Student: The target is a histidine kinase/HSP90-like ATPase domain-containing protein from Bifidobacterium bifidum.

Its sequence: MEDIDPDHMTLLGELLNEIAHNIIRHCPAGCEFDCSVMLHDDVAEVTQYNSVTHPADKSETAVSTHMGLGLCRDRLLHIGGMLRTEVEDGTWMLYARVPLSHQT

The starting minibinder: RPPPTQKPSFEATLRRKKGKGVPATITTRFTDAYGNVLIIEQVVEPESEEETAEELAAHQFRELAETVAALVEVVKALN

Predicted complex (target, then binder):
């Protein structure tokens, strides 16, 4: 944890902001949601879920084509991280790994 | 003192239950190298009664991001 890259921390913050946007879009006012960030081994692991009841979730071409989340995915891949999203049984699920330090 | 048995970890969880006007909570969990756990819970209240659901969600996630950044700084300071 001692070689934290500020650009990676900024990307984590931007990812969390994009998650908030997706909750607003897919999760009606008053819906429940959960988002956890775990810090270990110089990595931040993000796990997020919410229920999805709006047909717009199904009418979008793909979750990966959201402007903000797609950009976050590309940036995470560039630094050795990952971003996965899926909808299963009416539940949106997101998992991301954000390396916090420079590669090696 | 005994040798550490695991790497320390921090977890911050933002959770909101279903319901109109229900506040969100942030639960912070620190587990040290010996397995000791410290848990801190805070409530994220709306900044005003006129906050939209969009503004409130953005505020809640901003608070989570700030909590995570603070946890990273604490870990850095311990070394």
């Amino acid at each position: 944890m001692e070689d934290i890259d500020p650009d990676h921390m900024t990307l984590l913050g931007e990812l969390l902001n994009e998650i908030a946007h997706n909750i607003i879009r897919h999760c009606p006012a008053g819906c429940e949601f959960d988002c956890s960030v775990m810090l270990h081994d110089d990595v931040a692991e993000v796990t997020q879920y919410n229920s999805v009841t709006h047909p717009a979730d199904k009418s979008e071409t793909a979750v990966s084509t959201h402007m903000g989340l797609g950009l976050c995915r590309d940036r995470l891949l560039h630094i050795g991280g990952m971003l996965r999203t899926e909808v299963e049984d009416g539940t949106w699920m997101l998992y991301a790994r954000v390396p916090l330090s420079h590669q090696t | 003192r005994p040798p550490p048995t695991q790497k320390p970890s921090f977890e911050a969880t933002l959770r909101r239950k279903k319901g109109k006007g229900v506040p969100a909570t942030i639960t912070t969990r620190f587990t040290d190298a010996y397995g000791n756990v410290l848990i801190i819970e805070q409530v994220v209240e709306p900044e005003s009664e006129e906050e939209t659901a969009e503004e409130l969600a953005a505020h809640q996630f901003r608070e989570l991001a700030e909590t995570v950044a603070a946890l990273v700084e604490v870990v850095k300071a311990l070394n």

Tutor: All the structures and binding effects here come from computation rather than measurement.

Student: What does R16W do? The binder's Arg16 pairs backbones with the target's Phe33, rests against it, and hydrogen-bonds to the backbone of target Cys31.

Tutor: Predicted binding is essentially unchanged, so the starting design remains our reference for comparison. Tryptophan keeps both Phe33 interactions but gives up the Cys31 bond. Nearby, binder Gly19 releases target Gly30 while binder Lys17 and Lys18 pick up contacts, so gains and losses may cancel.

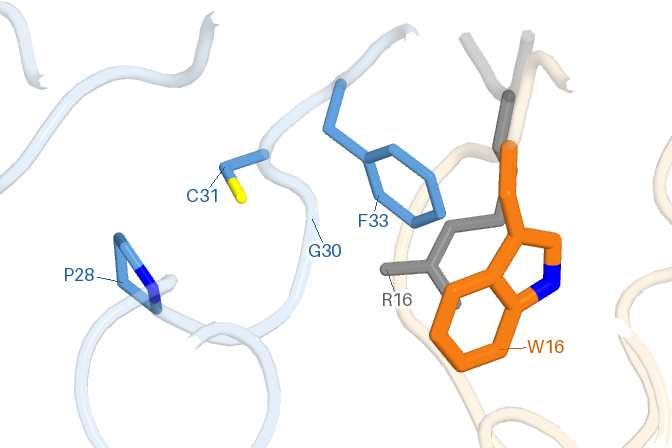
R16W beside target Cys31 and Phe33, with the old side chain gray, the new one orange and target residues blue. These views use one predicted model apiece and draw its polar contacts as dashes; the text goes by what most predictions agree on, which may be fewer bonds.

Student: And A12H? Ala12, in the binder's first strand, makes a backbone hydrogen bond with target Val37.

Tutor: This mutant is expected to be a weaker binder. Histidine preserves that bond and adds nothing, while the binder's helix loses its contacts from Ala57 to target Ile24 and from Val75 to target Met1. Perhaps the extra bulk shifts how the helix sits.

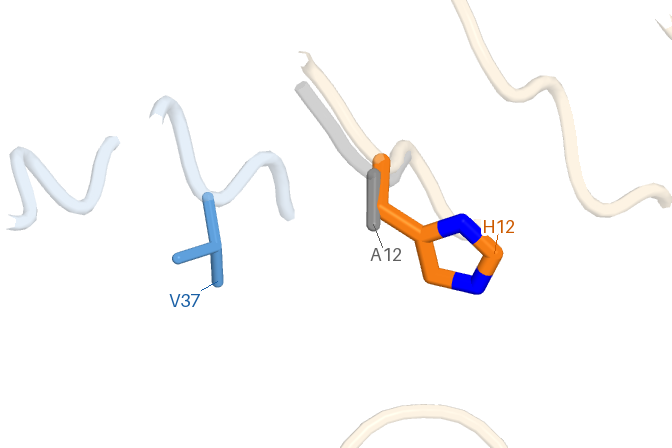
A12H next to the target's Val37.

Student: In the same strand, Phe10 lies against target Leu39 and bonds to its backbone. What happens with F10A?

Tutor: It is predicted to stabilize the complex and becomes the reference. The backbone bond survives removal of the ring, and binder Lys76 now reaches target Met1. A smaller residue may let this end settle more comfortably, though the contacts offer no clear explanation.

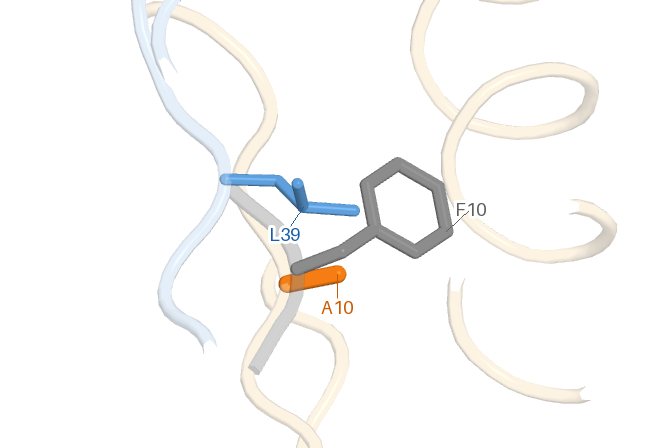
F10A alongside the target's Leu39.

Student: With Ala10 in place, what about T13N? Binder Thr13 touches target Ser36 and hydrogen-bonds to it.

Tutor: Predicted binding stays about the same. Asparagine bonds to both Asp34 and Ser36 of the target but lacks threonine's close packing. An added polar bond may be worth little when water can serve as a partner too. Thr13 stays.

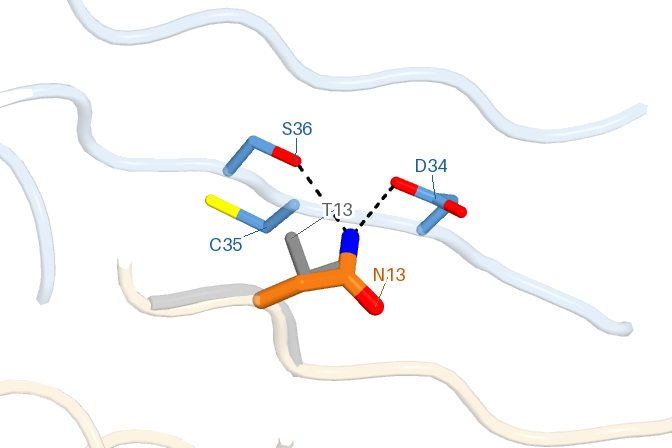
T13N with target Asp34, Cys35 and Ser36.

Student: How does E11N+K76V fare? The binder's strand residue Glu11 leans on target Met38, and its helix residue Lys76 on target Met1 and Ile4.

Tutor: The pair leaves predicted binding roughly unchanged and is not kept. Both new residues touch the same partners as the old ones, suggesting that these contacts don't require a charge.

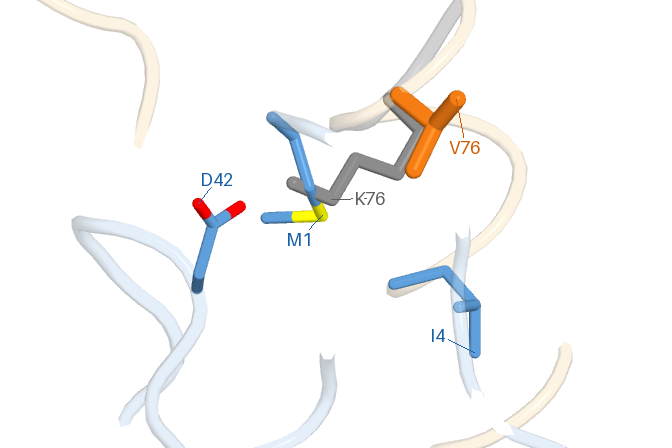
K76V near target Met1, Ile4 and Asp42.

Student: What about L14R+E54D? Leu14 on the binder's strand contacts target Phe33 and pairs backbones with Cys35, while Glu54 on the binder's helix meets target Ile24.

Tutor: Predicted binding is greatly reduced, and the mutant cannot be placed reliably on the target, so there are no new contacts to interpret. Arginine may bring a charge into greasy surroundings, but the shorter acid at position 54 could also contribute.

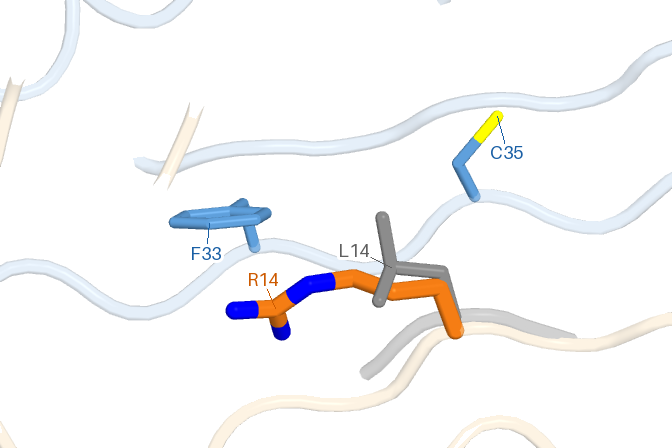
L14R with the target's Phe33 and Cys35.

Student: Binder Lys18, at the end of the first strand, only grazes target Gly30, Cys31 and Glu32. What does K18R change?

Tutor: It is expected to bind about as well as the reference. Arginine settles against target Glu32 without forming a salt bridge. Trading one long, positive side chain for another seems to matter little, and lysine stays.

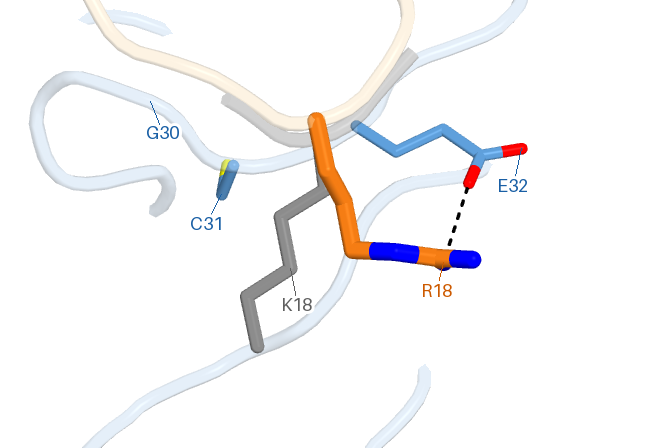
K18R beside target Gly30, Cys31 and Glu32.

Student: What happens with R15N+F61R? Binder Arg15 forms a salt bridge with target Asp34. Phe61, on the binder's helix, nestles among target Leu16, Ile19, Ala20, Ile23, Phe33 and Cys35.

Tutor: The pair is predicted to destabilize the complex severely. Asn15 trades the salt bridge for hydrogen bonds to target Asp34 and the Phe33 backbone. Arg61 keeps only Ala20 of the old partners and bonds to target Asn17 and His21. Vacating the hydrophobic pocket is probably the larger cost, though the two replacements aren't separated.

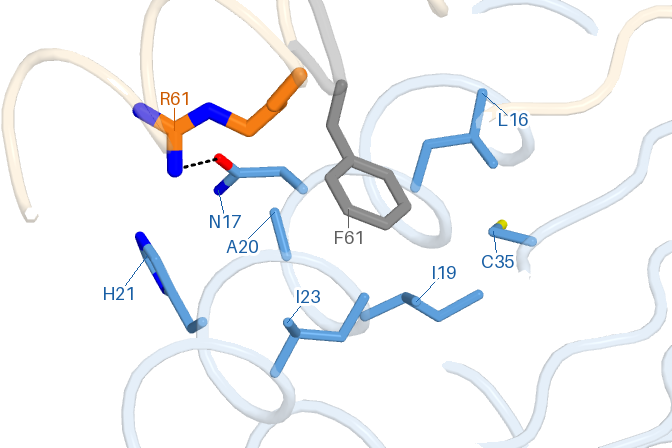
F61R among target Leu16, Asn17, Ile19, Ala20, His21, Ile23 and Cys35.

Student: And R16S? Binder Arg16 still has its bond to target Cys31 and its contacts with Phe33.

Tutor: Predicted binding is improved, and R16S joins F10A in the reference. Serine keeps the Phe33 interactions and drops the Cys31 bond. Binder Lys17 now meets target Gly30, and binder Lys18 touches target Ile24 and bonds to its backbone. Meanwhile the binder's Leu14, Arg15 and Gly19 lose their respective links to target Phe33, Asp34 and Gly30. A small residue may let the strand's end fit more closely. Tryptophan produces some of the same rearrangement with no predicted benefit, though, so those new contacts cannot be the whole explanation.

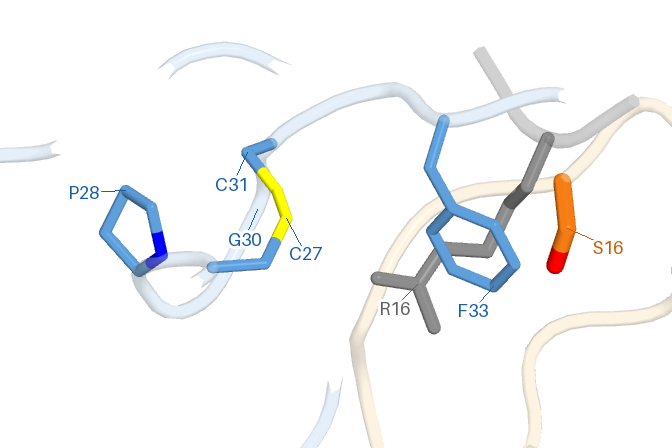
R16S among target Cys27, Pro28, Gly30, Cys31 and Phe33.

Student: What does K18R+V44I do from there? Binder Lys18 now touches target Ile24 and Cys27 and bonds to their backbones, as well as those of Gly30 and Cys31. Val44, in the binder's third strand, has no lasting contact with the target.

Tutor: There is little change in predicted binding, so neither replacement is kept. Arginine retains the bonds and spreads onto target Pro28, Ala29 and Phe33, while binder Ile44 stays out of the interface. Touching more residues evidently need not help.

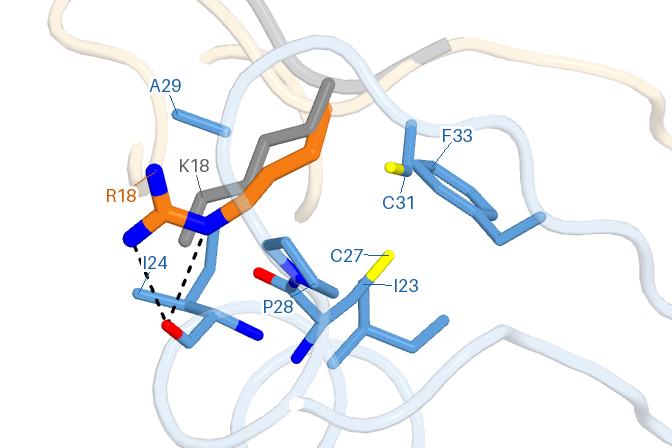
K18R with target Ile24, Cys27, Pro28, Ala29 and Phe33.

Student: How about R15D+F61Y? Binder Arg15 now only brushes target Phe33 and Asp34, while binder Phe61 still fills its hydrophobic pocket.

Tutor: This mutant is expected to be a much weaker binder. Asp15 puts a negative charge close to target Asp34, and Tyr61 loses target Leu16 while keeping its other partners. Charge repulsion, a hydroxyl in a nonpolar pocket, or both could be responsible.

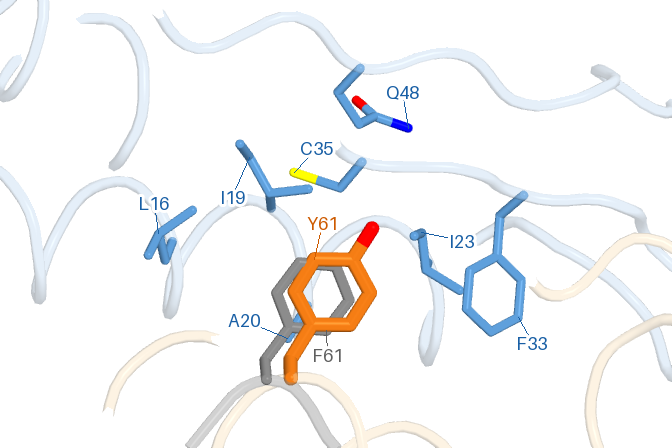
F61Y among target Leu16, Ile19, Ala20, Ile23, Phe33 and Cys35.

Student: Binder Glu54 rests against target Ile24. What does E54S do?

Tutor: Predicted binding holds about level, and Glu54 stays. Serine still touches Ile24, so this contact seems to need neither glutamate's length nor its charge.

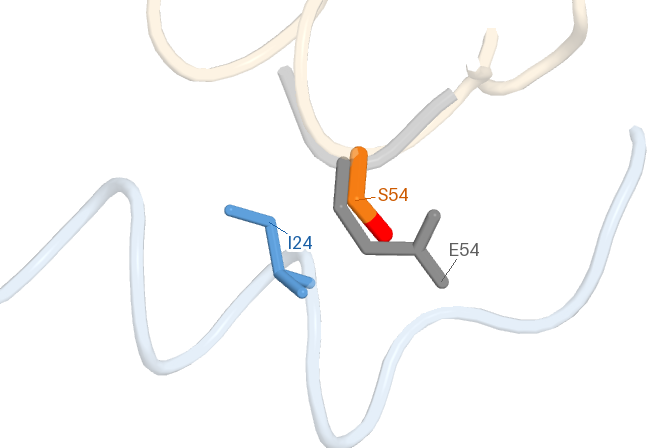
E54S next to the target's Ile24.

Student: And L64E+N79V? Leu64 on the binder's helix contacts target Cys35, and Asn79, at the binder's tail, just skims target Met1.

Tutor: Predicted binding is sharply reduced. Neither new residue holds a contact with the target. Despite a few gains along the strand, binder Phe61 loses target Ile19 and Phe33, and binder Lys18 no longer lies against target Ile24. A charge beside the hydrophobic pocket is the likelier cause, although N79V cannot be excluded.

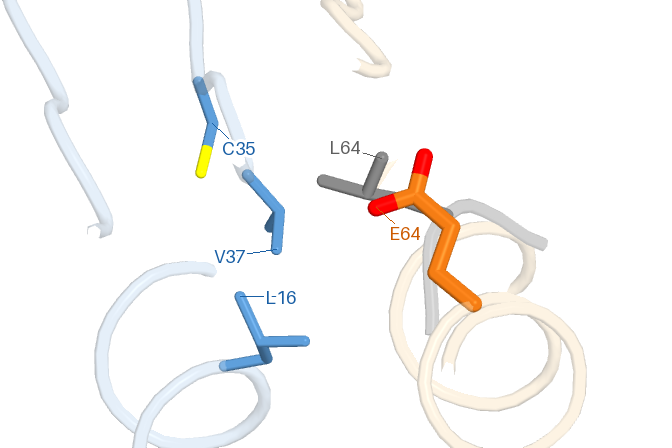
L64E near target Leu16, Cys35 and Val37.

Student: What about Q60I? Gln60, on the binder's helix, makes only glancing contact with target Phe33.

Tutor: The complex is predicted to be about as stable as before, so Gln60 remains. Isoleucine finds no lasting partner on the target, which may be why a greasier side chain adds nothing here.

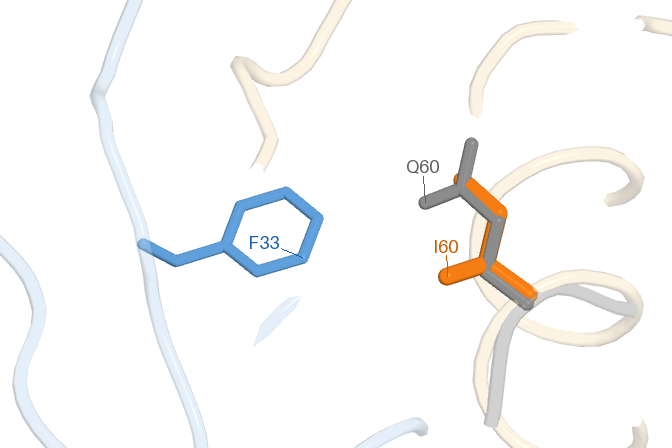
Q60I near the target's Phe33.

Student: How does K18R+T52S fare? Binder Lys18 has its bonds to target Ile24, Cys27, Gly30 and Cys31, while Thr52, in a binder loop, has no regular target partner.

Tutor: Predicted binding is practically unchanged, and the reference stands. Arginine keeps those bonds and adds target Pro28 and Ala29, while Ser52 stays off the target. Binder Lys17 shifts from target Gly30 to Cys31, and binder Glu54 bonds to target His21. Lysine seems to supply what position 18 needs already.

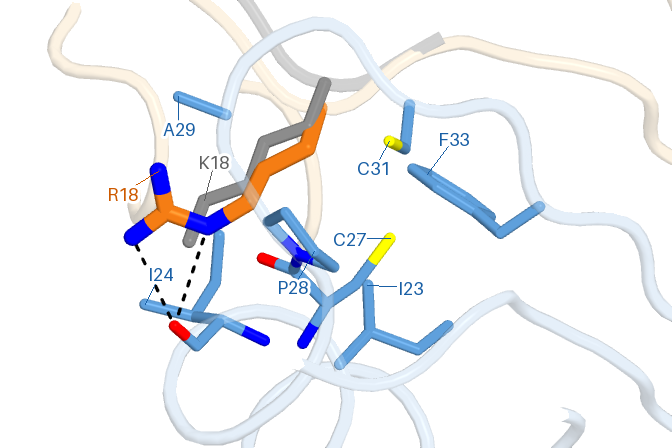
K18R beside target Ile24, Cys27, Pro28, Ala29 and Cys31.

Student: What happens with A57V+L71A? Both lie on the binder's helix, where Ala57 touches target Ile24 and Leu71 hardly reaches target Leu39.

Tutor: This mutant is expected to be a stronger binder, and both replacements enter the reference. Val57 contacts target Ala20, Ile23 and Phe33 as well as Ile24, while Ala71 remains marginal. Binder Ser9 gains target His40, and binder Lys18 stops leaning on target Ile24. Valine plausibly fills spare hydrophobic space beside binder Phe61, but L71A may share the credit.

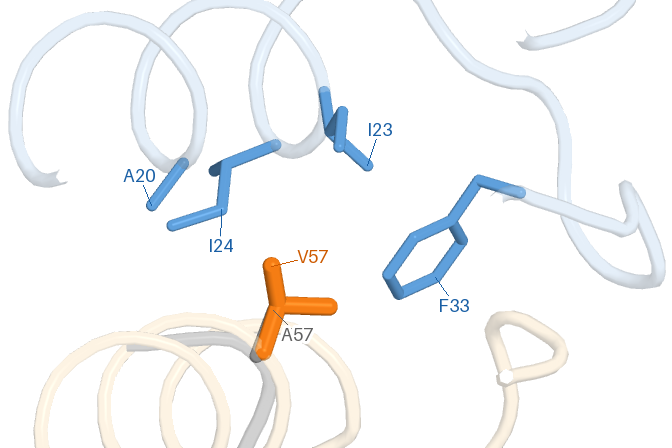
A57V among target Ala20, Ile23, Ile24 and Phe33.

Student: And A10Y+L64F? Binder Ala10 now touches target Leu39 besides bonding to its backbone, and binder Leu64 meets target Cys35.

Tutor: Together they are predicted to destabilize the complex. Tyr10 keeps alanine's contacts, Phe64 extends to target Leu16, Ser36 and Val37, and binder Lys18 leans on target Ile24 again. However, binder Ser9 loses target His40 and binder Val68 loses target Leu39. The rings may crowd the interface, which would fit the F10A result, though neither is isolated here.

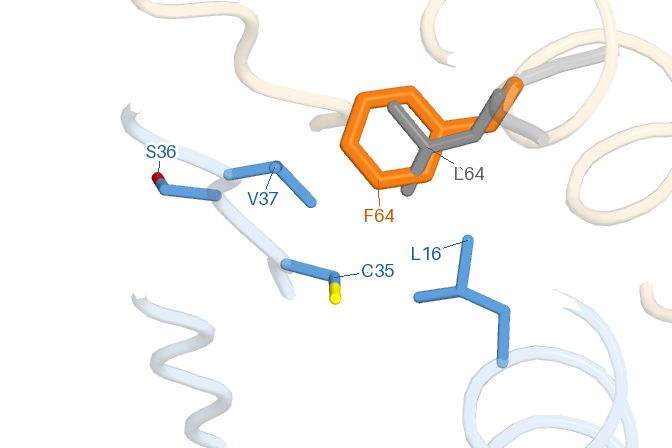
L64F with target Leu16, Cys35, Ser36 and Val37.

Student: Binder Lys76 now rests on target Met1. What does K76L do?

Tutor: Predicted binding is much the same, so lysine stays. Leucine touches target Ile4 instead of Met1, apparently an even trade.

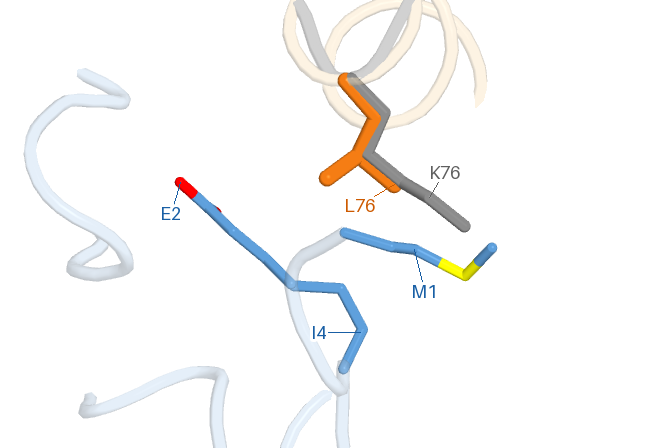
K76L near target Met1, Glu2 and Ile4.

Student: Which design is best overall?

Tutor: The one carrying F10A+R16S+A57V+L71A, which is expected to be a far stronger binder than the start.

Its sequence: RPPPTQKPSAEATLRSKKGKGVPATITTRFTDAYGNVLIIEQVVEPESEEETAEELVAHQFRELAETVAAAVEVVKALN

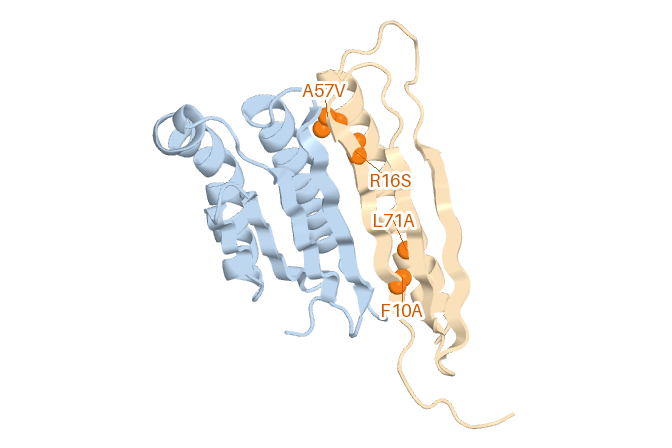
The whole final complex, with the target pale blue, the binder pale orange and the side chains that differ from the start as orange spheres.

Student: So what does this target want from a binder?

Tutor: The predictions favor a strand that pairs backbones with the target from Gly30 to Leu39, through binder positions 10, 12, 14, 16 and 18. They prefer small side chains at 10, 12 and 16, and probably a nonpolar one at 14. Lysine or arginine at 18 can bond to the target backbone at Ile24 and Cys27.

Beside that strand, they favor a helix with a hydrophobic face. Binder Val57 and Phe61 fill the pocket around target Ala20, Ile23 and Phe33, and binder Leu64 covers target Cys35. Binder Val68, Val72 and Val75, never varied here, continue that face toward target Leu39 and Met1. Binder positions 11, 13, 60 and 76 tolerate the replacements tried, and 54 accepts serine.

The largest predicted losses all come from paired replacements, but they suggest avoiding charges at binder positions 14, 61 and 64, a hydroxyl on the ring at 61, and an acid at 15 facing target Asp34. Extra bulk at 10, 12 and possibly 64 is also disfavored.